Mutating a nanobody against an MpsC domain protein

The target was a Bacillales protein containing an MpsC domain, named for the Na+-translocating membrane potential-generating system. The site spanned helices and an adjoining loop, where tyrosines lay beside several acidic residues.

The target sequence was: MNTIDTHTKEQQFSNLVRSYRKEYVGKGPNSIRVSFKDNWAIAHMTGVLSKVESFYLNDKRNESMLHYTRTEKIKQMYKEIDVNEMESLVGAKFVKLFTDIDLNDDEVISIFVFDKSIE

The starting nanobody was: EVQLVESGGGVVQPGGSLRLSCAASGFEFRFHALYWYRQAAGIERELIAYIGVLGGTNYVDSVKGRFTISRDNSENTMYLQMNSLRAEDTGLYYCARLRPGQPYSRRYPEDFAHWGQGTLVTVSS

The two are predicted to dock like this:
């Protein structure tokens, strides 16, 4: 696979992630950039919190619930839906997601793990 | 209980059109990719098209440009619009849902947990 083909697939992958999050979470990120490395798709996102969620961050008691919602619940979402479009794009089976959020900066790093190299 | 019910089959002349429906119940329809298979007499079922949860479609070469798969999540229904029908399109048409955890590269009939009863399409002069 040449560099141009990989860059196009990374952009298409980022569009899929936006669509999955809009459809199943209700809001996509304000920005997203995806890079492929071996069997990983690494997504860096900002602006993932809704206005309601951002408002509730003013109360520190909400931080644990928001963090759980934006980590464990997101991982659960990708386990429950058929991600055939994502898999067809990269030619590999989706295995699992690692994801974490910095609530203060509204910044997410996600790593989509596949069963073989996708670059 | 998961159910898939196909309808819309019939007898049509070559060059004609049919629209098949697959009504689904008993599961969260919008979480699942859906598949159309067909089976001619004496032949194993063959995959012809599928549609993902975001509406992305895939077709085998023999039906590209003639068949269009779509879904309506509000009606829990998948469709197959079949145009420019040929005698070789004759067969029993099934919709199907994948068994959870199946490998990406496998789309054999045994990889599917749920099938409809099929709807017959006959293309003859």
């Amino acid at each position: 696979m040449n560099t141009i083909d990989t860059h196009t697939k990374e952009q298409q992958f980022s569009n899929l992630v936006r669509s999955y999050r809009k459809e199943y979470v209700g809001k996509g990120p304000n920005s997203i950039r995806v890079s492929f490395k071996d069997n990983w798709a690494i997504a860096h996102m900002t602006g993932v919190l809704s206005k309601v969620e951002s408002f509730y961050l003013n109360d520190k008691r909400n931080e644990s619930m928001l963090h759980y919602t934006r980590t464990e619940k997101i991982k659960q979402m990708y386990k429950e839906i058929d991600v055939n479009e994502m898999e067809s794009l990269v030619g590999a089976k989706f295995v699992k997601l690692f994801t974490d959020i910095d609530l203060n900066d509204d910044e997410v790093i996600s790593i989509f793990v596949f069963d073989k190299s996708i670059e | 209980e998961v159910q898939l019910v196909e309808s819309g089959g019939g007898v049509v002349q070559p060059g004609g059109s049919l629209r098949l429906s697959c009504a689904a119940s008993g599961f969260e329809f919008r979480f699942h990719a859906l598949y159309w298979y067909r089976q001619a007499a004496g032949i194993e079922r063959e995959l012809i098209a599928y549609i993902g949860v975001l509406g992305g479609t895939n077709y085998v070469d023999s039906v590209k440009g003639r068949f269009t798969i779509s879904r309506d999540n509000s009606e829990n229904t998948m469709y197959l619009q079949m145009n420019s029908l040929r005698a070789e399109d004759t067969g029993l048409y099934y919709c199907a849902r994948l068994r959870p955890g199946q490998p990406y590269s496998r789309r054999y009939p045994e990889d599917f947990a749920h099938w409809g009863q099929g709807t017959l399409v006959t293309v003859s002069s």

Nothing was measured at the bench: all structures and effects on binding were computed. Residues were numbered sequentially along each chain, without an antibody numbering scheme.

At the outset, the binder's Phe31 in CDR1 rested against target Tyr24, Glu80 and Ile81. The CDR2 backbone from Val53 to Gly56 hydrogen-bonded to target Glu85, while Tyr104 in CDR3 lay against target Glu87 and nearby residues. Each variant was made from the incumbent, the best design up to that point.

Variant 1. A33G, in CDR1, was predicted to strengthen binding and became the incumbent. Glycine gave up alanine's packing against target Asp82 and Asn84 but kept the backbone hydrogen bond to Asp82, and binder Tyr50 now touched Asn84. Removing the methyl group may have let the surfaces settle together.

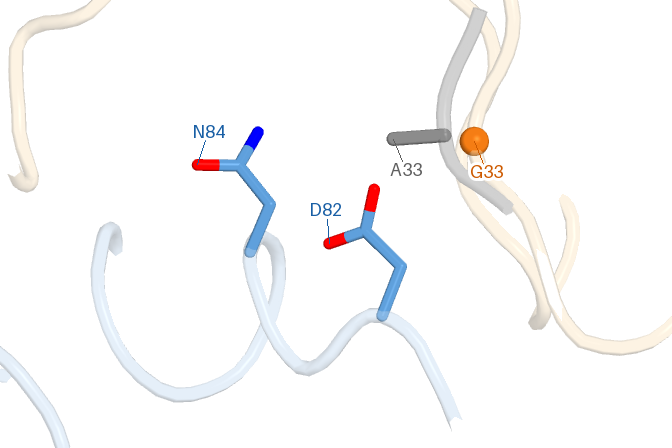
A33G is shown with the old residue in gray, the new one in orange, and target Asp82 and Asn84 in blue. Each close-up shows one of several predicted models, with close polar atoms joined by dashes; the text counts only contacts that most of the models share.

Variant 2. H32R, in CDR1, left predicted binding about the same and was not kept. Histidine had only grazed target Asp82, whereas arginine formed a salt bridge with it and a hydrogen bond to the target's Glu80 backbone. The cost of desolvating and ordering a long side chain may have cancelled those gains.

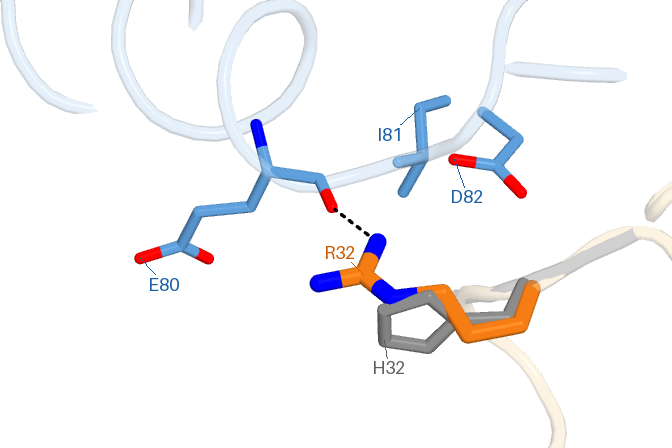
H32R is shown with target Glu80, Ile81 and Asp82.

Variant 3. F31I was inferior by the score. Isoleucine touched the same target residues, Tyr24, Glu80 and Ile81, and kept the backbone bond to Asp82. Elsewhere, salt bridges appeared while binder Tyr104 lost some packing. A flat ring probably covered this patch better than a branched side chain did.

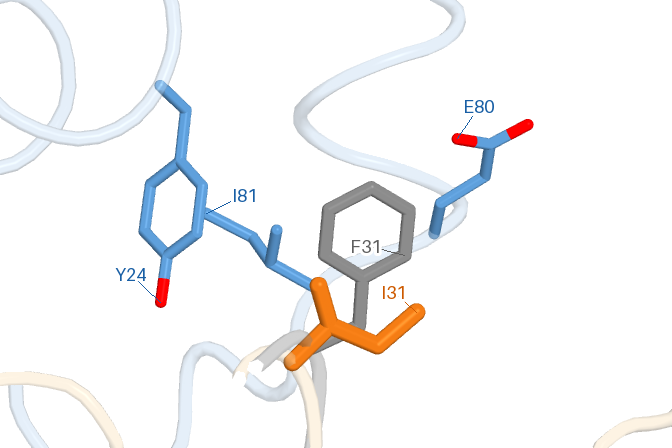
F31I appears beside target Tyr24, Glu80 and Ile81.

Variant 4. V53K, in CDR2, was expected to reduce affinity sharply. Valine had leaned on target Tyr24 while its backbone bonded to Glu85; with lysine, the complex could not be modelled reliably. Despite the acids nearby, this position seemed to need a compact, nonpolar side chain.

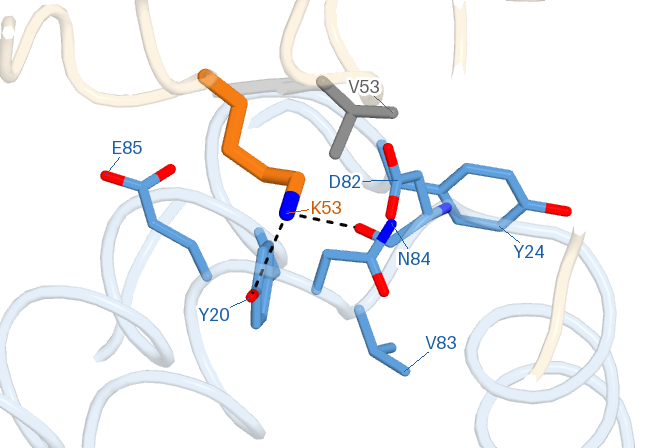
V53K is shown among target Tyr20, Tyr24, Asp82 and Glu85.

Variant 5. For Y35K, in CDR1, the predicted effect was negative. Tyrosine had only brushed target Asn84, and lysine found no lasting partner. Binder Tyr104 also lost its contacts with target Glu87, Ser88 and Gly91, so Tyr35 may have helped indirectly, by supporting the binder's loops.

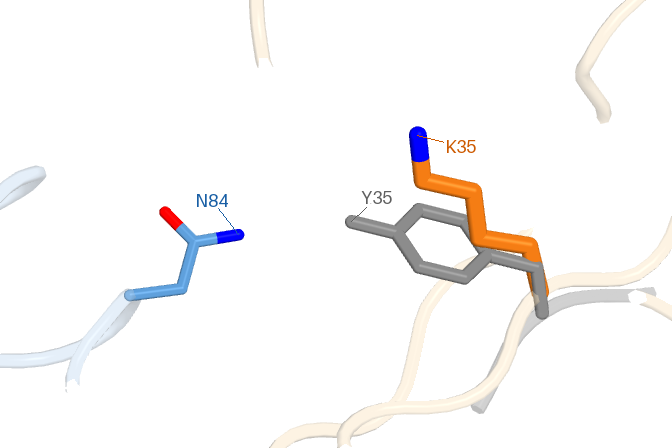
Y35K appears next to target Asn84.

Variant 6. L54K, in CDR2, was predicted to weaken binding greatly. Leucine had nestled against target Ser19, Tyr20 and Glu85, and the lysine variant had no dependable placement. Partly burying a charge there probably cost more than any attraction to Glu85 could repay.

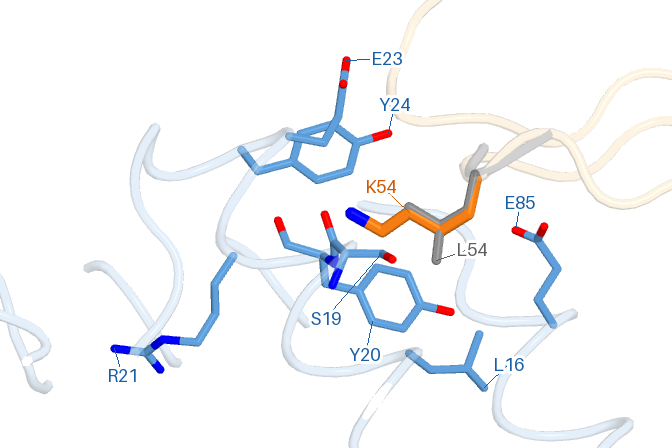
L54K is laid onto the earlier pose, near target Ser19, Tyr20 and Glu85.

Variant 7. G33Y in CDR1 with Y50L in CDR2 was far inferior by the score. Gly33 had bonded to target Asp82 and Tyr50 had touched target Asn84, but no credible arrangement emerged for the variant. Crowding at position 33 would fit the earlier preference for glycine, though either mutation could have been responsible.

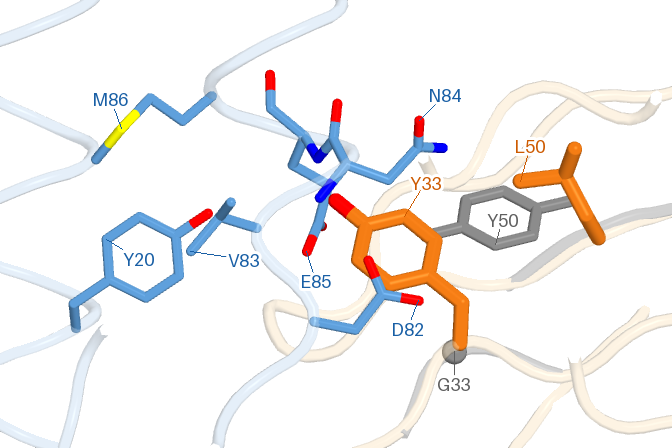
G33Y and Y50L are laid onto the earlier pose, near target Asp82, Asn84 and Glu85.

Variant 8. G101P with P103G, both in CDR3, was expected to enhance affinity, and the pair was carried forward. Neither old residue had engaged the target much. Now Pro101 rested on target Glu80, and Gly103 made a backbone-to-backbone hydrogen bond with target Lys79. The binder shifted, its Tyr50 gaining a bond to target Asp82 as its Tyr104 lost contacts. Moving the proline plausibly reshaped the loop, although neither mutation was tested alone.

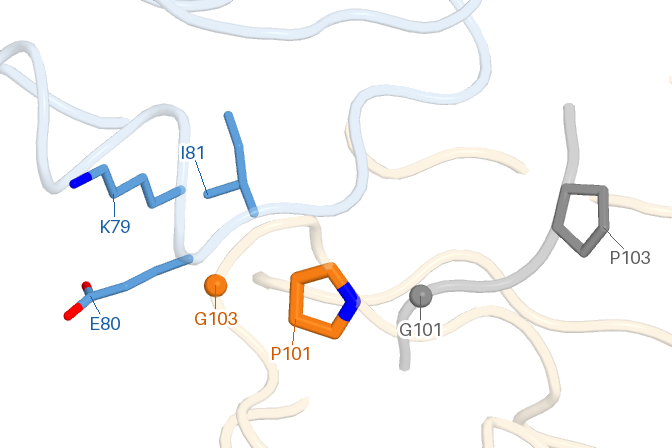
G101P and P103G are shown with target Lys79, Glu80 and Ile81, with the old binder laid onto the new pose.

Variant 9. Y50L with G56R, both in CDR2, had a strongly negative predicted effect. Leucine lost tyrosine's bond to target Asp82 and its packing against Asn84. Arginine kept the backbone bond to target Glu85 and added packing against that residue and Leu16. The loss of the ring, the loss of a flexible glycine, or both may have outweighed the new contacts.

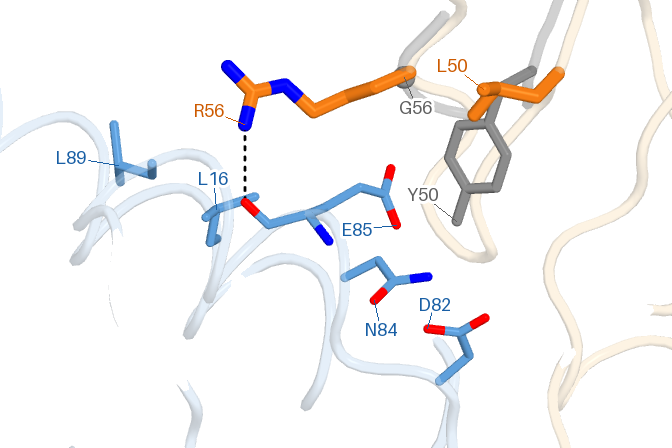
Y50L and G56R appear with target Leu16, Asp82, Asn84 and Glu85.

Variant 10. G52A, in CDR2, was predicted to weaken binding severely. Glycine had scarcely reached target Glu85, while alanine pressed against it. Binder Val53 lost its hold on target Tyr24 and Glu85, and binder Tyr50 lost its bond to Asp82. One methyl group apparently acted as a wedge.

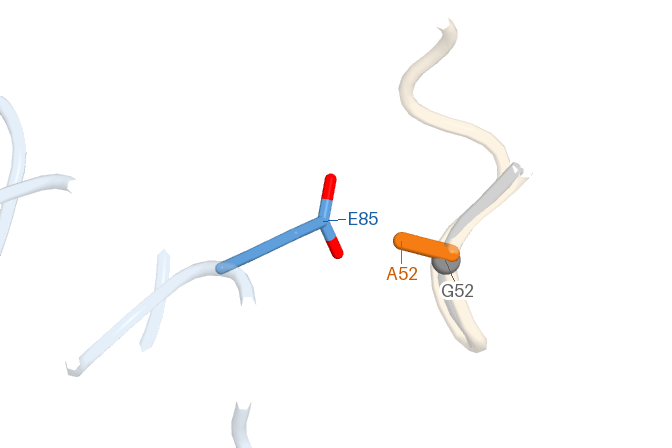
G52A is shown beside target Glu85.

Variant 11. F31Y in CDR1 with Q102T in CDR3 was superior by the score and became the incumbent. Tyr31 reproduced phenylalanine's contacts. Thr102 stayed against target Phe94 but exchanged glutamine's bond to the Val95 backbone for a backbone-to-backbone bond with Lys79, and binder Arg99 gained packing against target Asp82. CDR3 may have been better seated, but the credit belonged to the pair.

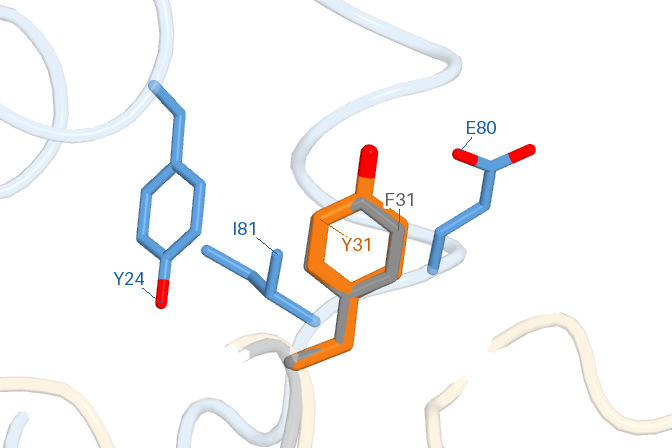
F31Y is shown with target Tyr24, Glu80 and Ile81.

Variant 12. Y31F with G103S was expected to reduce affinity. Contacts at position 31 were unchanged, but Ser103 lost glycine's backbone bond to target Lys79 and only skimmed Phe94. Binder Tyr50 lost its bond to target Asp82, although binder Tyr104 gained packing. Serine may have disfavored a turn open to glycine, and the missing tyrosine hydroxyl could also have mattered.

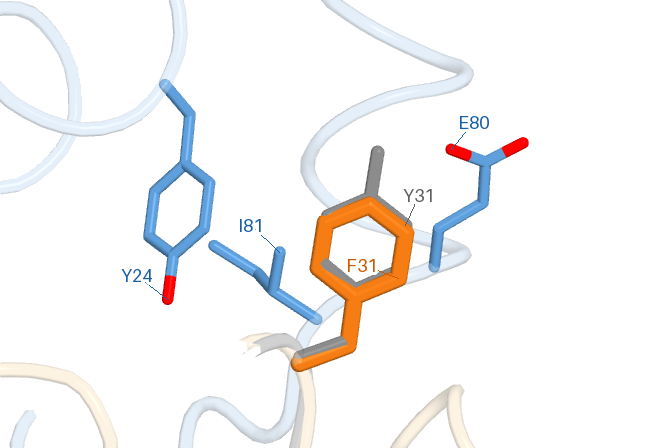
Y31F appears beside target Tyr24, Glu80 and Ile81.

Variant 13. For Y31Q with G103A, the predicted effect was large and negative. Tyr31 had covered the patch around target Tyr24 and Gly103 had bonded to target Lys79. The variant could not be placed with confidence, so its contacts could not show which replacement mattered more.

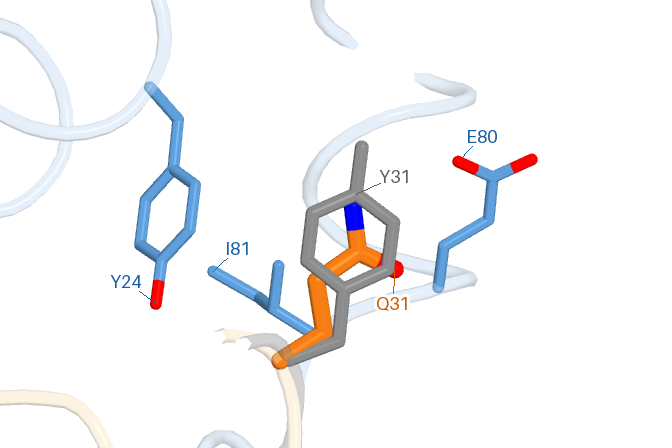
Y31Q is laid onto the earlier pose, beside target Tyr24, Glu80 and Ile81.

Variant 14. By the score, V53Y was far inferior. Valine had fitted against target Tyr24 with its backbone bonded to Glu85, whereas tyrosine, like lysine before it, gave no trustworthy complex. Two chemically different but larger residues had fared badly, which suggested limited room.

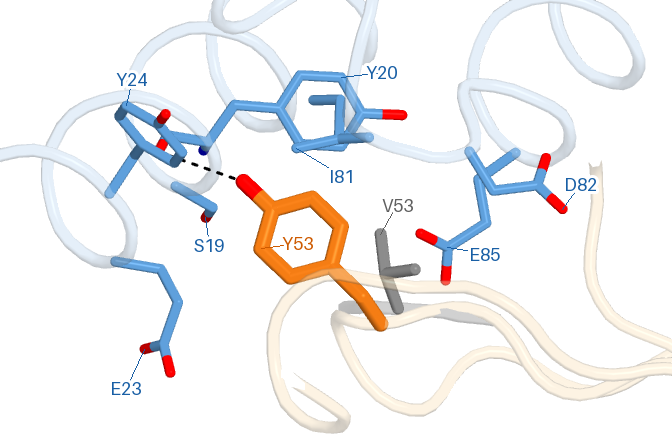
V53Y is shown among target Tyr20, Tyr24, Asp82 and Glu85.

Variant 15. Y31M with V53I was expected to reduce affinity greatly. Methionine kept contact with target Ile81 and Asp82 but lost Tyr24 and Glu80. Isoleucine kept valine's contacts and added target Tyr20, Ile81 and Asp82. The binder shifted, and its Tyr50 and Arg99 lost their bonds to Asp82. Either the missing ring or the extra bulk could have unseated it.

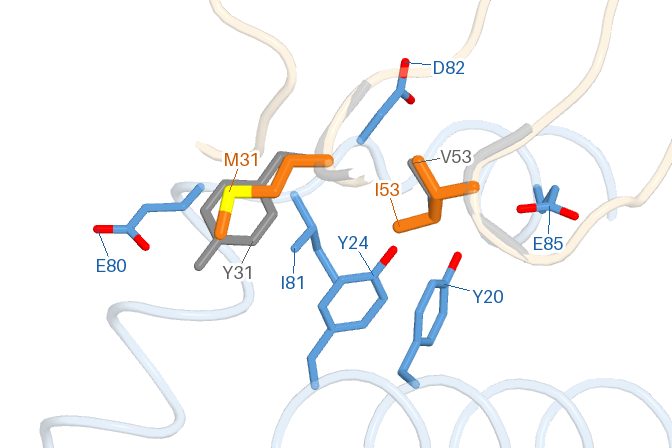
Y31M and V53I appear with target Tyr20, Tyr24, Glu80, Ile81 and Asp82.

Variant 16. Y50F was predicted to weaken binding. Phenylalanine still lay against target Asn84 but could not make tyrosine's hydrogen bonds to Asp82 and Asn84. The binder moved and gained some contacts, while its Gly55 lost a bond to target Glu85 and its Pro101 left target Glu80. This mutation isolated the hydroxyl, which probably helped hold the binder in register.

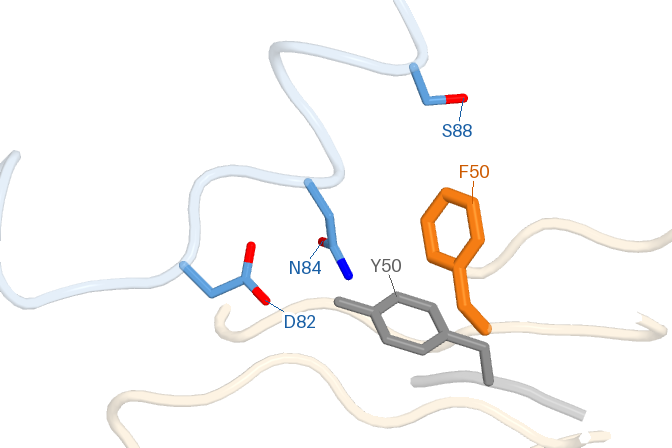
Y50F is shown with target Asp82, Asn84 and Ser88.

The best design overall was variant 11, which carried F31Y, A33G, G101P, Q102T and P103G. It was far superior to the start by the score, and its interface was modelled with confidence.

Its sequence was: EVQLVESGGGVVQPGGSLRLSCAASGFEFRYHGLYWYRQAAGIERELIAYIGVLGGTNYVDSVKGRFTISRDNSENTMYLQMNSLRAEDTGLYYCARLRPPTGYSRRYPEDFAHWGQGTLVTVSS

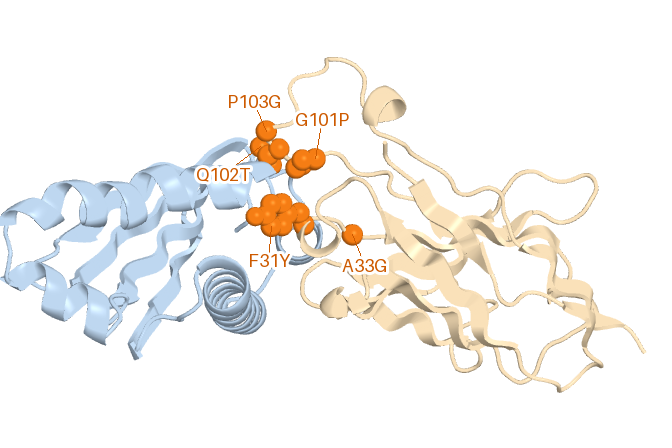
The whole final complex is shown with the target in pale blue, the binder in pale orange, and side chains that differ from the start as orange spheres.

For this target, the predictions favored an aromatic ring at binder position 31, against target Tyr24, Glu80 and Ile81, with a compact valine at 53 and a nonpolar leucine at 54 beside the target's tyrosines. They favored holding target Glu85 with the CDR2 backbone, and target Asp82 with the CDR1 backbone, the Tyr50 hydroxyl and an Arg99 salt bridge. In CDR3, they preferred Pro101, Thr102 and Gly103 together, lying against target Glu80, Phe94 and the Lys79 backbone.

The predictions also favored glycine at binder positions 33 and 52, where even alanine was worse. They argued against extra bulk at 53, against removing the ring at 31 or the hydroxyl at 50, and against lysine at 35, 53 or 54, however inviting the acidic surface looked.